# Two helices on a mixed surface of grease, charge and backbone

How does a small helical protein hold a surface that is greasy in one place, charged in another and bare backbone in a third? That is the problem posed by this site on a ketosteroid isomerase-related protein from Bacteroidota. Its loops offer proline, phenylalanine and isoleucine beside glycines whose backbone is open to hydrogen bonding, while a neighbouring helix adds acidic and basic side chains. A good partner must bury the grease without leaving the polar groups unsatisfied.

The binder is a 67-residue minibinder that meets the target with two helices, called helix 1 and helix 2 here. Every structure below is a computed model, and every effect on binding comes from a calculated score of the interface, not from an experiment.

Target sequence: MNNIAEQNKQTVEKFFSSIEDQNFDFFQELFTTDARGFQPFAPNGFPNNLIGAEGFYKEFSEVAARFGFKSIKFFPRLILTTEDPNFIFAQFSGNVDLAQGGKYQNQYLATFKFIDGKIFEYTEYFNPIILSKTFGIPL

Starting binder sequence: SSENGLFAGTGMSRNQQLYELIYMMVRLVNIIAKVENSDDPDDRDLLRRARRLLARVQREYRELYRQ

Co-folded model of the target and the binder:
């Protein structure tokens, strides 16, 4: 295992903690300027191609506000290094307290591709059945 | 795009309309969750109206996406 992979793993930890702490200025610093985000299981119309650190911040903030996310915690989480030190894999649960009461709890797989210690590609595979059932979105 | 839809004539793209329909469904589900177990007659009426509108929004979403 090399120092680059461990540093990238620590950046993925910061990705999760910055969202949990609602430190979105810090969150934006984790990405390259031209980073891309993908959500391959997103329902039609849902954001599935996010552009740049600012785009990530804007879309996350808007979804949280419009879906009524009061708080979010990512646990348990498992962050795995791979044989490519610039490719990190994560398996995690998202736990959201909703403003109206109740919870939204989803399960995720994600990949992070790095350039020079910053995230340049984030691909998130959430469970669309859980999203659909929680928020009434037809599949 | 649907000419009879909730966003007809707004100038919104198909993807923008789909995104706004998603947010409408989320808001309606949140309203329903808030009043679902209330015995207050006004809340029961709100619940019935919210469920009806949710079904319409869901139909528009499916139609716009699938057609």

## p.Gln58Tyr

What happens when Gln58, on the binder's helix 2, becomes tyrosine? Predicted binding is far weaker than in the starting design, which remains the best design so far. Gln58 hydrogen-bonds to the backbone of the target's Gly136 and rests against Pro138. With tyrosine the model settles on no reliable pose, so its new contacts cannot be read. One plausible reason is that the bulkier aromatic ring cannot stand in for a compact amide beside this backbone.

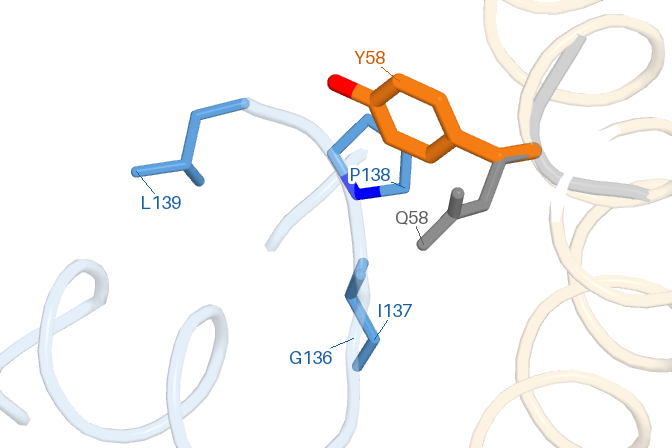
Close-up of p.Gln58Tyr laid onto the earlier design's pose, with the old side chain in gray, the new one in orange and target residues Gly136, Ile137, Pro138 and Leu139 in blue. Here and below, any dashes link polar atoms that lie close in one sampled model; the description keeps to bonds found in a majority of the models.

## p.Asn15Gln

Can one extra carbon matter at position 15, near the start of helix 1? Here glutamine replaces asparagine, and the substitution comes out ahead in the prediction, so it is carried forward. Asn15 has only a marginal contact with the target's Gly45. Gln15 packs against that glycine and hydrogen-bonds to its backbone, while the binder's Tyr19 also gains packing on Glu59. The likely benefit is reach: the amide is the same, but its side chain is longer.

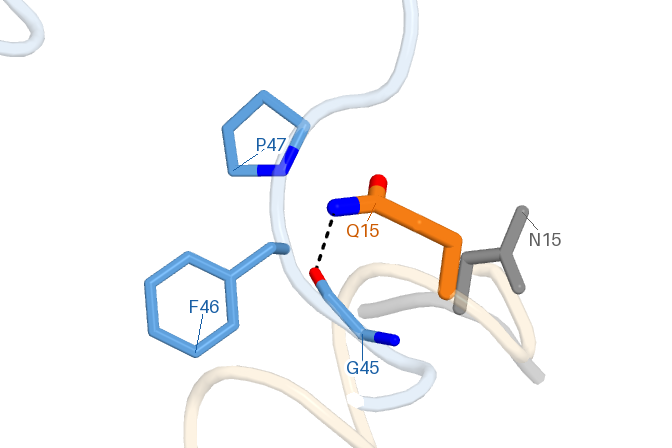
Close-up of p.Asn15Gln with target residues Gly45, Phe46 and Pro47.

## p.Glu20Met and p.Tyr23Met

Would two flexible, greasy side chains serve helix 1 better than an acid and a phenol? With both methionines in place, predicted affinity decreases sharply, and the best design so far keeps Glu20 and Tyr23. Glu20 forms a salt bridge with the target's Arg66, and Tyr23 packs on Arg66 and Phe67. The double variant has no dependable modelled pose. Methionine carries no charge to pair with Arg66, which may explain part of the loss, but the two changes cannot be separated.

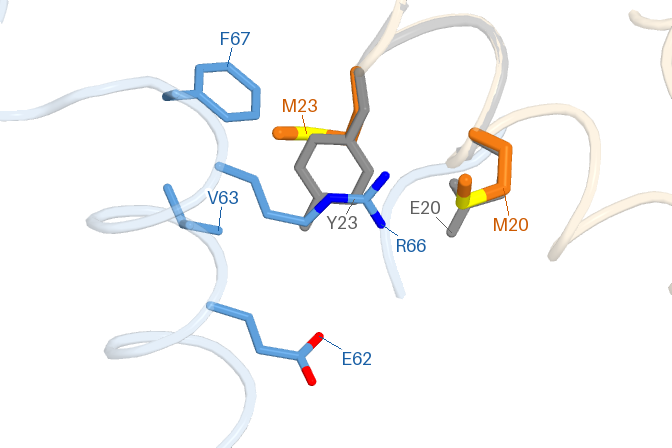
Close-up of p.Tyr23Met and p.Glu20Met laid onto the earlier design's pose, with target residues Glu62, Val63, Arg66 and Phe67.

## p.Ile22Tyr and p.Val29Ala

What if one greasy residue of helix 1 grows while another shrinks? The pair, tyrosine at 22 and alanine at 29, comes out far behind in the prediction, and neither is kept. In the best design so far, Ile22 packs on the target's Phe46 and Ile137, and Val29 packs on Phe135. The altered interface is not modelled with confidence. Tyrosine may be too large for the space isoleucine fills, though the smaller alanine could equally be at fault.

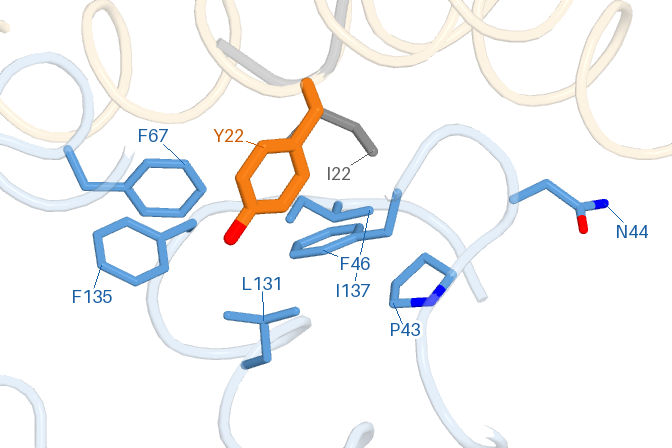
Close-up of p.Ile22Tyr laid onto the earlier design's pose, with target residues Pro43, Asn44, Phe46, Phe67, Leu131, Phe135 and Ile137.

## p.Tyr23Phe and p.Val26Ala

Does helix 1 need the hydroxyl of Tyr23, or the full size of Val26? Trimming both, to phenylalanine and alanine, gives stronger predicted binding, and the pair joins the best design so far. Phe23 keeps the packing on the target's Arg66 and Phe67 and adds Glu62. Ala26 still touches Phe67 and Phe135. Nearby, Ile22 gains packing on Phe67 and Met25 on Gly136. The smaller side chains perhaps let the helix sit more snugly, but how much each contributes is unknown.

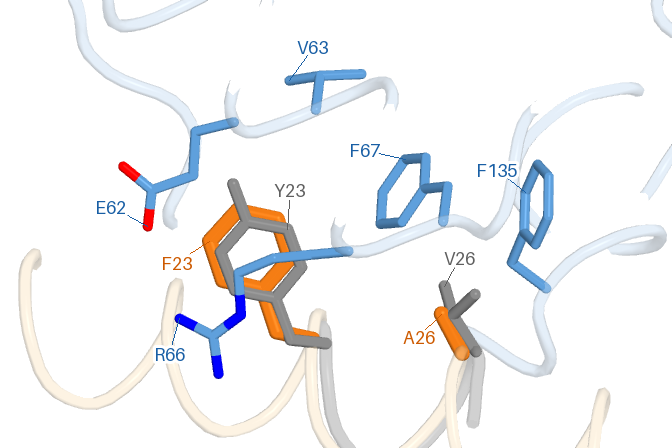
Close-up of p.Tyr23Phe and p.Val26Ala with target residues Glu62, Val63, Arg66, Phe67 and Phe135.

## p.Met25Tyr and p.Tyr61Phe

Can an aromatic ring move into position 25 on helix 1 while Tyr61 on helix 2 gives up its hydroxyl? Predicted binding becomes much weaker, so Met25 and Tyr61 stay. Met25 lies against the target's Gly136, Ile137 and Pro138; Tyr61 packs on Ile137 and Pro138 and hydrogen-bonds to the backbone of Asn44. No trustworthy pose emerges for the variant. Phenylalanine cannot make that hydrogen bond, a likely cost, but the bulk of Tyr25 may matter as much.

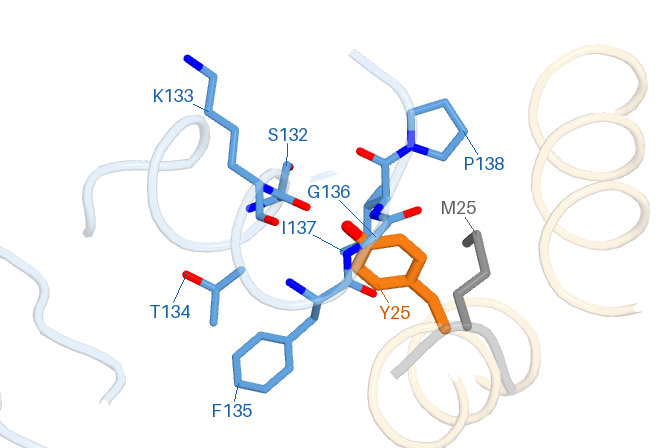
Close-up of p.Met25Tyr laid onto the earlier design's pose, with target residues Ser132, Lys133, Thr134, Phe135, Gly136, Ile137 and Pro138.

## p.Tyr19Pro and p.Phe23Asn

How does helix 1 respond to proline at 19 and asparagine at 23? Very poorly: predicted affinity falls by a large margin, and the best design so far is unchanged. Tyr19 packs on the target's Gly45, Phe46, Pro47 and Glu59 and hydrogen-bonds to Glu59. Phe23 covers Glu62, Arg66 and Phe67. The model offers no firm placement for the replacements. Two aromatic rings disappear at once, which probably leaves the greasy surface less well covered.

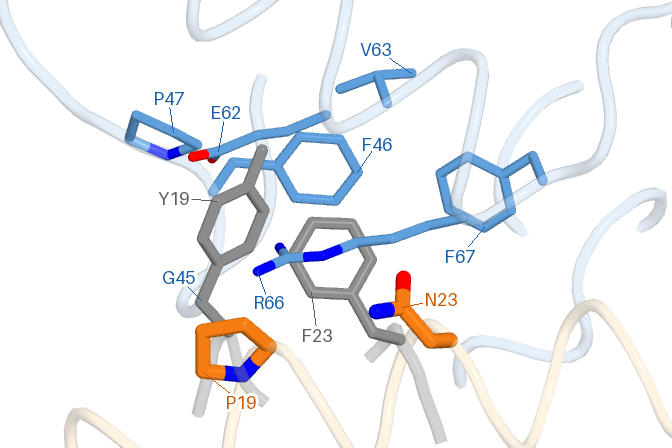
Close-up of p.Tyr19Pro and p.Phe23Asn with target residues Gly45, Phe46, Pro47, Glu62, Val63, Arg66 and Phe67.

## p.Phe23Trp and p.Met25Val

If an aromatic ring suits position 23, does a larger one suit it better, with a shorter valine at 25? Not in this combination, which comes out far behind in the prediction and is dropped. Trp23 packs on the target's Val63, Arg66 and Phe67 but loses Glu62. Val25 keeps Gly136 and Ile137 but no longer meets Pro138. Tyr19 also loses its packing on Glu59, and Ile22 its packing on Phe67. The change in side-chain size seems to disturb neighbouring contacts, though either substitution could be responsible.

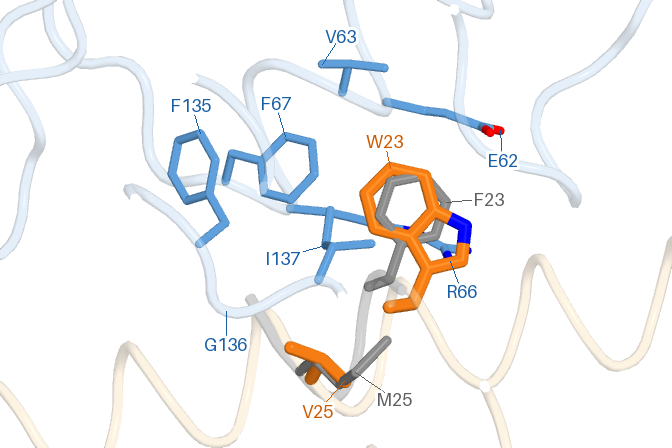
Close-up of p.Met25Val and p.Phe23Trp with target residues Glu62, Val63, Arg66, Phe67, Phe135, Gly136 and Ile137.

## p.Phe23Tyr and p.Gln58Leu

What if the hydroxyl returns at position 23 while Gln58 on helix 2 turns greasy? Predicted binding is much weaker, and the best design so far keeps Phe23 and Gln58. Phe23 packs on the target's Glu62, Arg66 and Phe67, while Gln58 hydrogen-bonds to the backbone of Gly136 and packs on Pro138. The new contacts are too uncertain to interpret. Leucine has no polar group to replace the lost hydrogen bond, a probable penalty, although the tyrosine may contribute too.

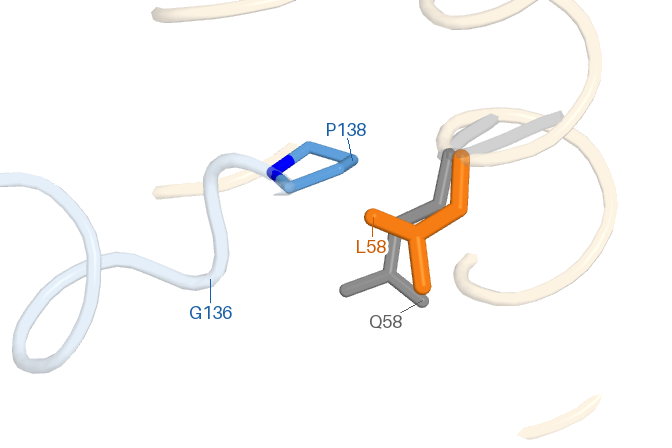
Close-up of p.Gln58Leu laid onto the earlier design's pose, with target residues Gly136 and Pro138.

## p.Arg27Lys and p.Tyr65Gln

Can a basic residue be swapped for another on helix 1 while Tyr65, on helix 2, becomes glutamine? This pair comes out ahead in the prediction, and both changes are carried forward. Neither Arg27 nor Lys27 has a steady contact with the target. At position 65, tyrosine packs on the target's Asn44, whereas glutamine hydrogen-bonds to it. An amide is a natural partner for asparagine, so Gln65 is the more visible candidate for the gain, but the design does not isolate it.

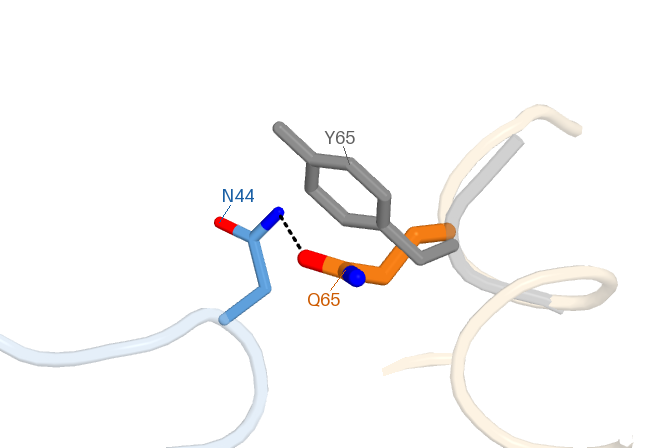
Close-up of p.Tyr65Gln with target residue Asn44.

## p.Asn30Ser

Will a shorter polar residue do at position 30 of helix 1? Serine lowers predicted affinity greatly, and Asn30 remains. Asn30 hydrogen-bonds to the backbone of the target's Phe67 and packs on Gln100. With serine, the modelled complex is too uncertain to show what replaces those contacts. Serine is polar but smaller and lacks the amide, so it may fail to span the same distance.

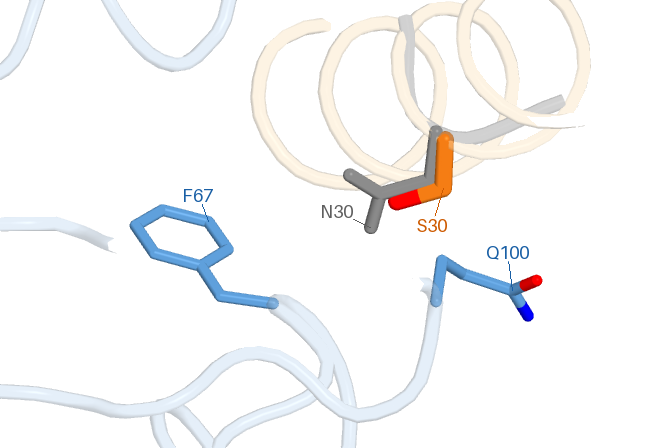
Close-up of p.Asn30Ser laid onto the earlier design's pose, with target residues Phe67 and Gln100.

## p.Asn30Tyr and p.Arg62Tyr

What, then, of a large aromatic at position 30, with another at position 62 on helix 2? Predicted binding is again far weaker, and both tyrosines are set aside. Asn30 makes its hydrogen bond to the backbone of the target's Phe67 and packs on Gln100; Arg62 packs on Pro138. Once more no pose is reliable. Tyrosine also lacks asparagine's amide and is much bulkier, which may hurt at position 30, but the share due to position 62 is unknown.

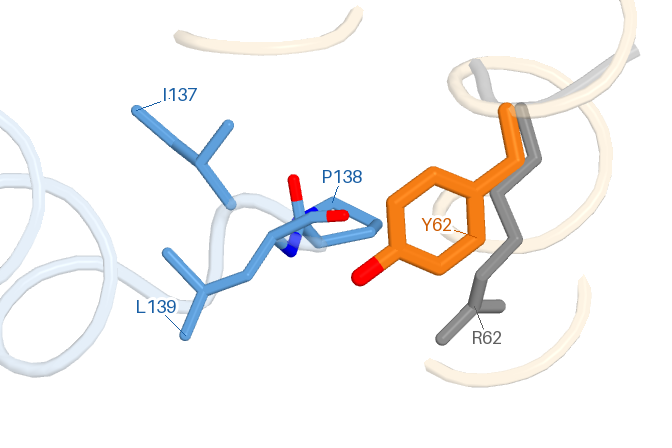
Close-up of p.Arg62Tyr laid onto the earlier design's pose, with target residues Ile137, Pro138 and Leu139.

## p.Val29His and p.Lys34Asn

Could helix 1 gain from new polar contacts, through histidine at 29 and asparagine at 34? The pair comes out behind in the prediction, by a clear but less drastic margin, and is not adopted. His29 keeps packing on the target's Phe135, adds Gly136 and hydrogen-bonds to the backbone of Thr134. Asn34 hydrogen-bonds to the backbone of Gln100, which Lys34 only grazes. Against this, Met25 loses Gly136 and Tyr61 loses Ile137. The contacts alone do not settle why the balance is unfavorable.

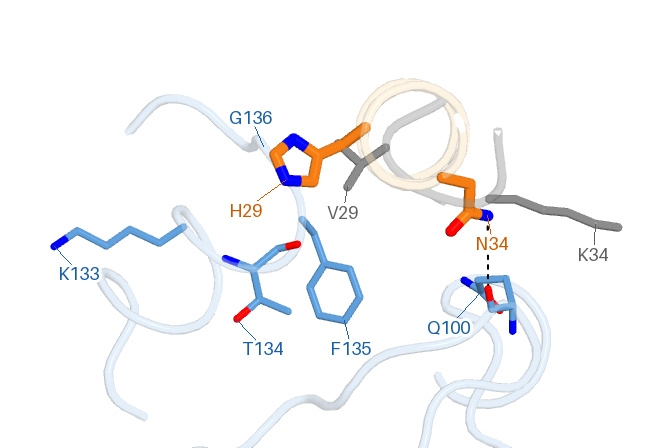
Close-up of p.Val29His and p.Lys34Asn with target residues Gln100, Lys133, Thr134, Phe135 and Gly136.

## p.Gln15Ala and p.Gln65Arg

What if one glutamine is cut back to alanine on helix 1 and the other becomes arginine on helix 2? Predicted affinity decreases markedly, and both glutamines stay. Ala15 loses the packing and backbone hydrogen bond at the target's Gly45, keeping only a faint contact with Pro47. Arg65 gives up Asn44 for the backbone of Pro138 and Leu139. Ile22 gains Pro47 and Lys34 bonds to the backbone of Gln100, but Leu18 loses Asn44, and Tyr19 loses Gly45 and Phe46. Alanine's lack of a polar group probably contributes.

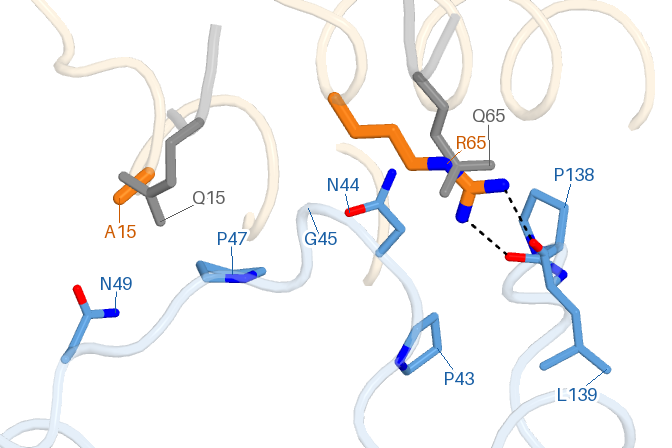
Close-up of p.Gln65Arg and p.Gln15Ala with target residues Pro43, Asn44, Gly45, Pro47, Asn49, Pro138 and Leu139.

## p.Gln15Ala and p.Gln65Tyr

Does the picture change if alanine at 15 is paired with tyrosine at 65, the starting residue there? It does not: predicted binding is still much weaker, and the best design so far stands. At risk are Gln15's contacts with the target's Gly45 and Gln65's hydrogen bond to Asn44. No new contacts can be assigned with confidence. Losing the amide at 15 is a shared feature of both alanine designs, but position 65 changes each time as well.

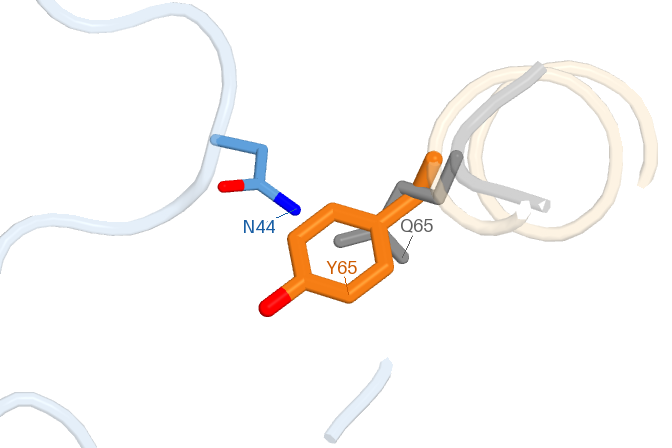
Close-up of p.Gln65Tyr laid onto the earlier design's pose, with target residue Asn44.

## p.Leu18Lys

Can a charged residue take the place of Leu18 on helix 1? Lysine comes out far behind in the prediction, so leucine is retained. Both side chains pack on the target's Asn44 and Gly45, yet with lysine the binder's Gln65 loses its hydrogen bond to Asn44. Burying a positive charge where a greasy side chain sat is probably costly, even when the direct contacts look the same.

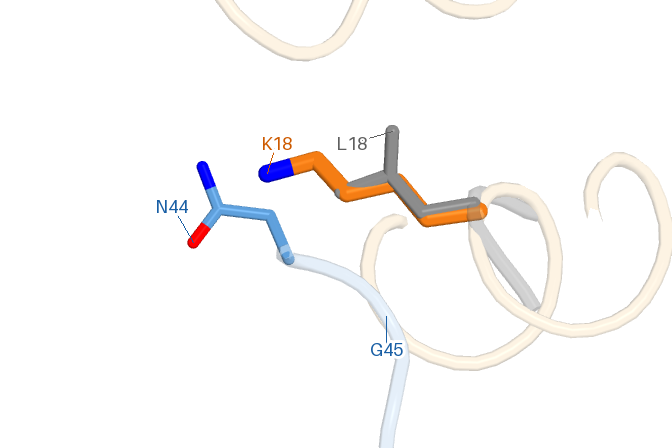
Close-up of p.Leu18Lys with target residues Asn44 and Gly45.

## p.Glu20Gln

Is it the shape of Glu20 that counts, or its charge? Glutamine, nearly the same size but neutral, makes predicted binding far weaker, and Glu20 stays. The original residue forms a salt bridge with the target's Arg66. The variant's pose is unresolved, but the loss of negative charge opposite a positive one is the likeliest reason.

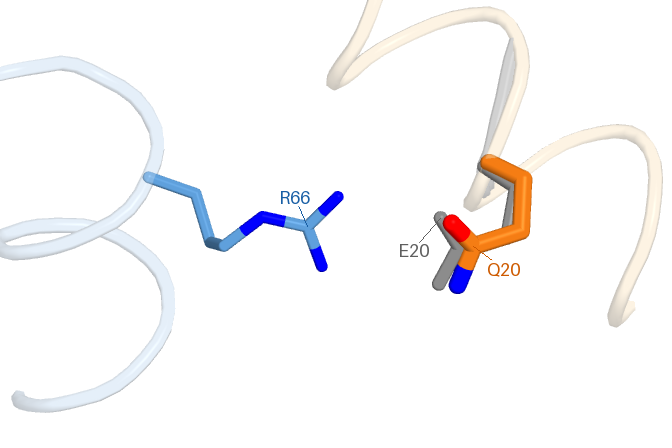
Close-up of p.Glu20Gln laid onto the earlier design's pose, with target residue Arg66.

## p.Phe23Met and p.Arg62Glu

Can position 23 do without its ring while position 62 on helix 2 reverses its charge? Predicted affinity drops steeply, and neither change is kept. Phe23 packs on the target's Glu62, Arg66 and Phe67, and Arg62 packs on Pro138. The replacements have no well-defined modelled contacts. Methionine lacks the flat aromatic face, a possible cause, but the charge reversal could matter just as much.

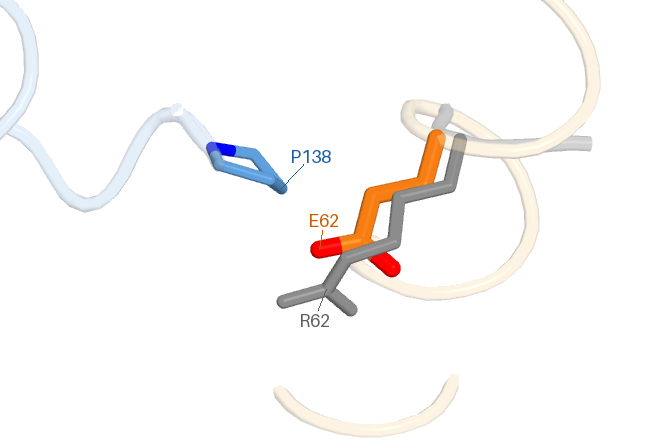
Close-up of p.Arg62Glu laid onto the earlier design's pose, with target residue Pro138.

## The best design overall

Which design finishes in front? It is the one carrying Gln15, Phe23, Ala26, Lys27 and Gln65 together, and its predicted binding is far stronger than that of the starting design.

Final binder sequence: SSENGLFAGTGMSRQQQLYELIFMMAKLVNIIAKVENSDDPDDRDLLRRARRLLARVQREYRELQRQ

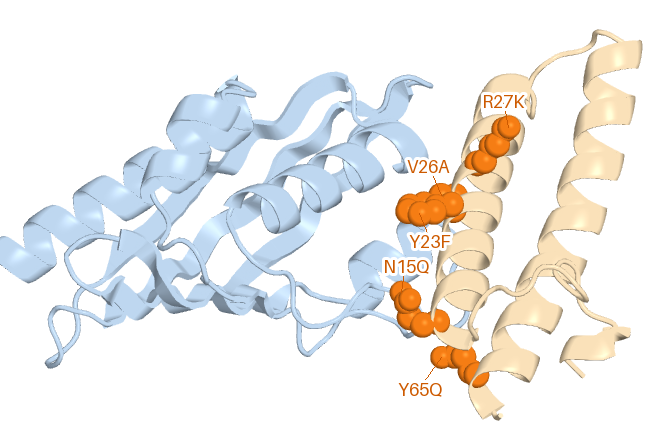
The whole final complex, target in pale blue and binder in pale orange, with the side chains that differ from the start as orange spheres.

## What this target wants from a binder

What do the predictions favor? On helix 1, they favor an acid at position 20 facing the target's Arg66, since even neutral glutamine fares far worse, and a greasy Leu18 against Asn44 and Gly45. Asn30 looks equally exacting, with its amide near Phe67 and Gln100. At position 15, glutamine beats asparagine; alanine appears only in losing pairs.

Phenylalanine is the best-supported choice at position 23, although every substitution there came with a partner. Tyr19, Ile22, Met25 and Val29 cover the greasy surface around Phe46, Phe135 and Ile137, and no replacement tried there helped, again only in pairs. Small Ala26 is compatible with the best result.

On helix 2, Gln58 should keep its amide for the backbone of Gly136. Gln65 suits Asn44, while Tyr61 and Arg62 are best left alone, with less certainty. The things to avoid are a lost charge at 20, a buried charge at 18, and added bulk where a compact amide already fits.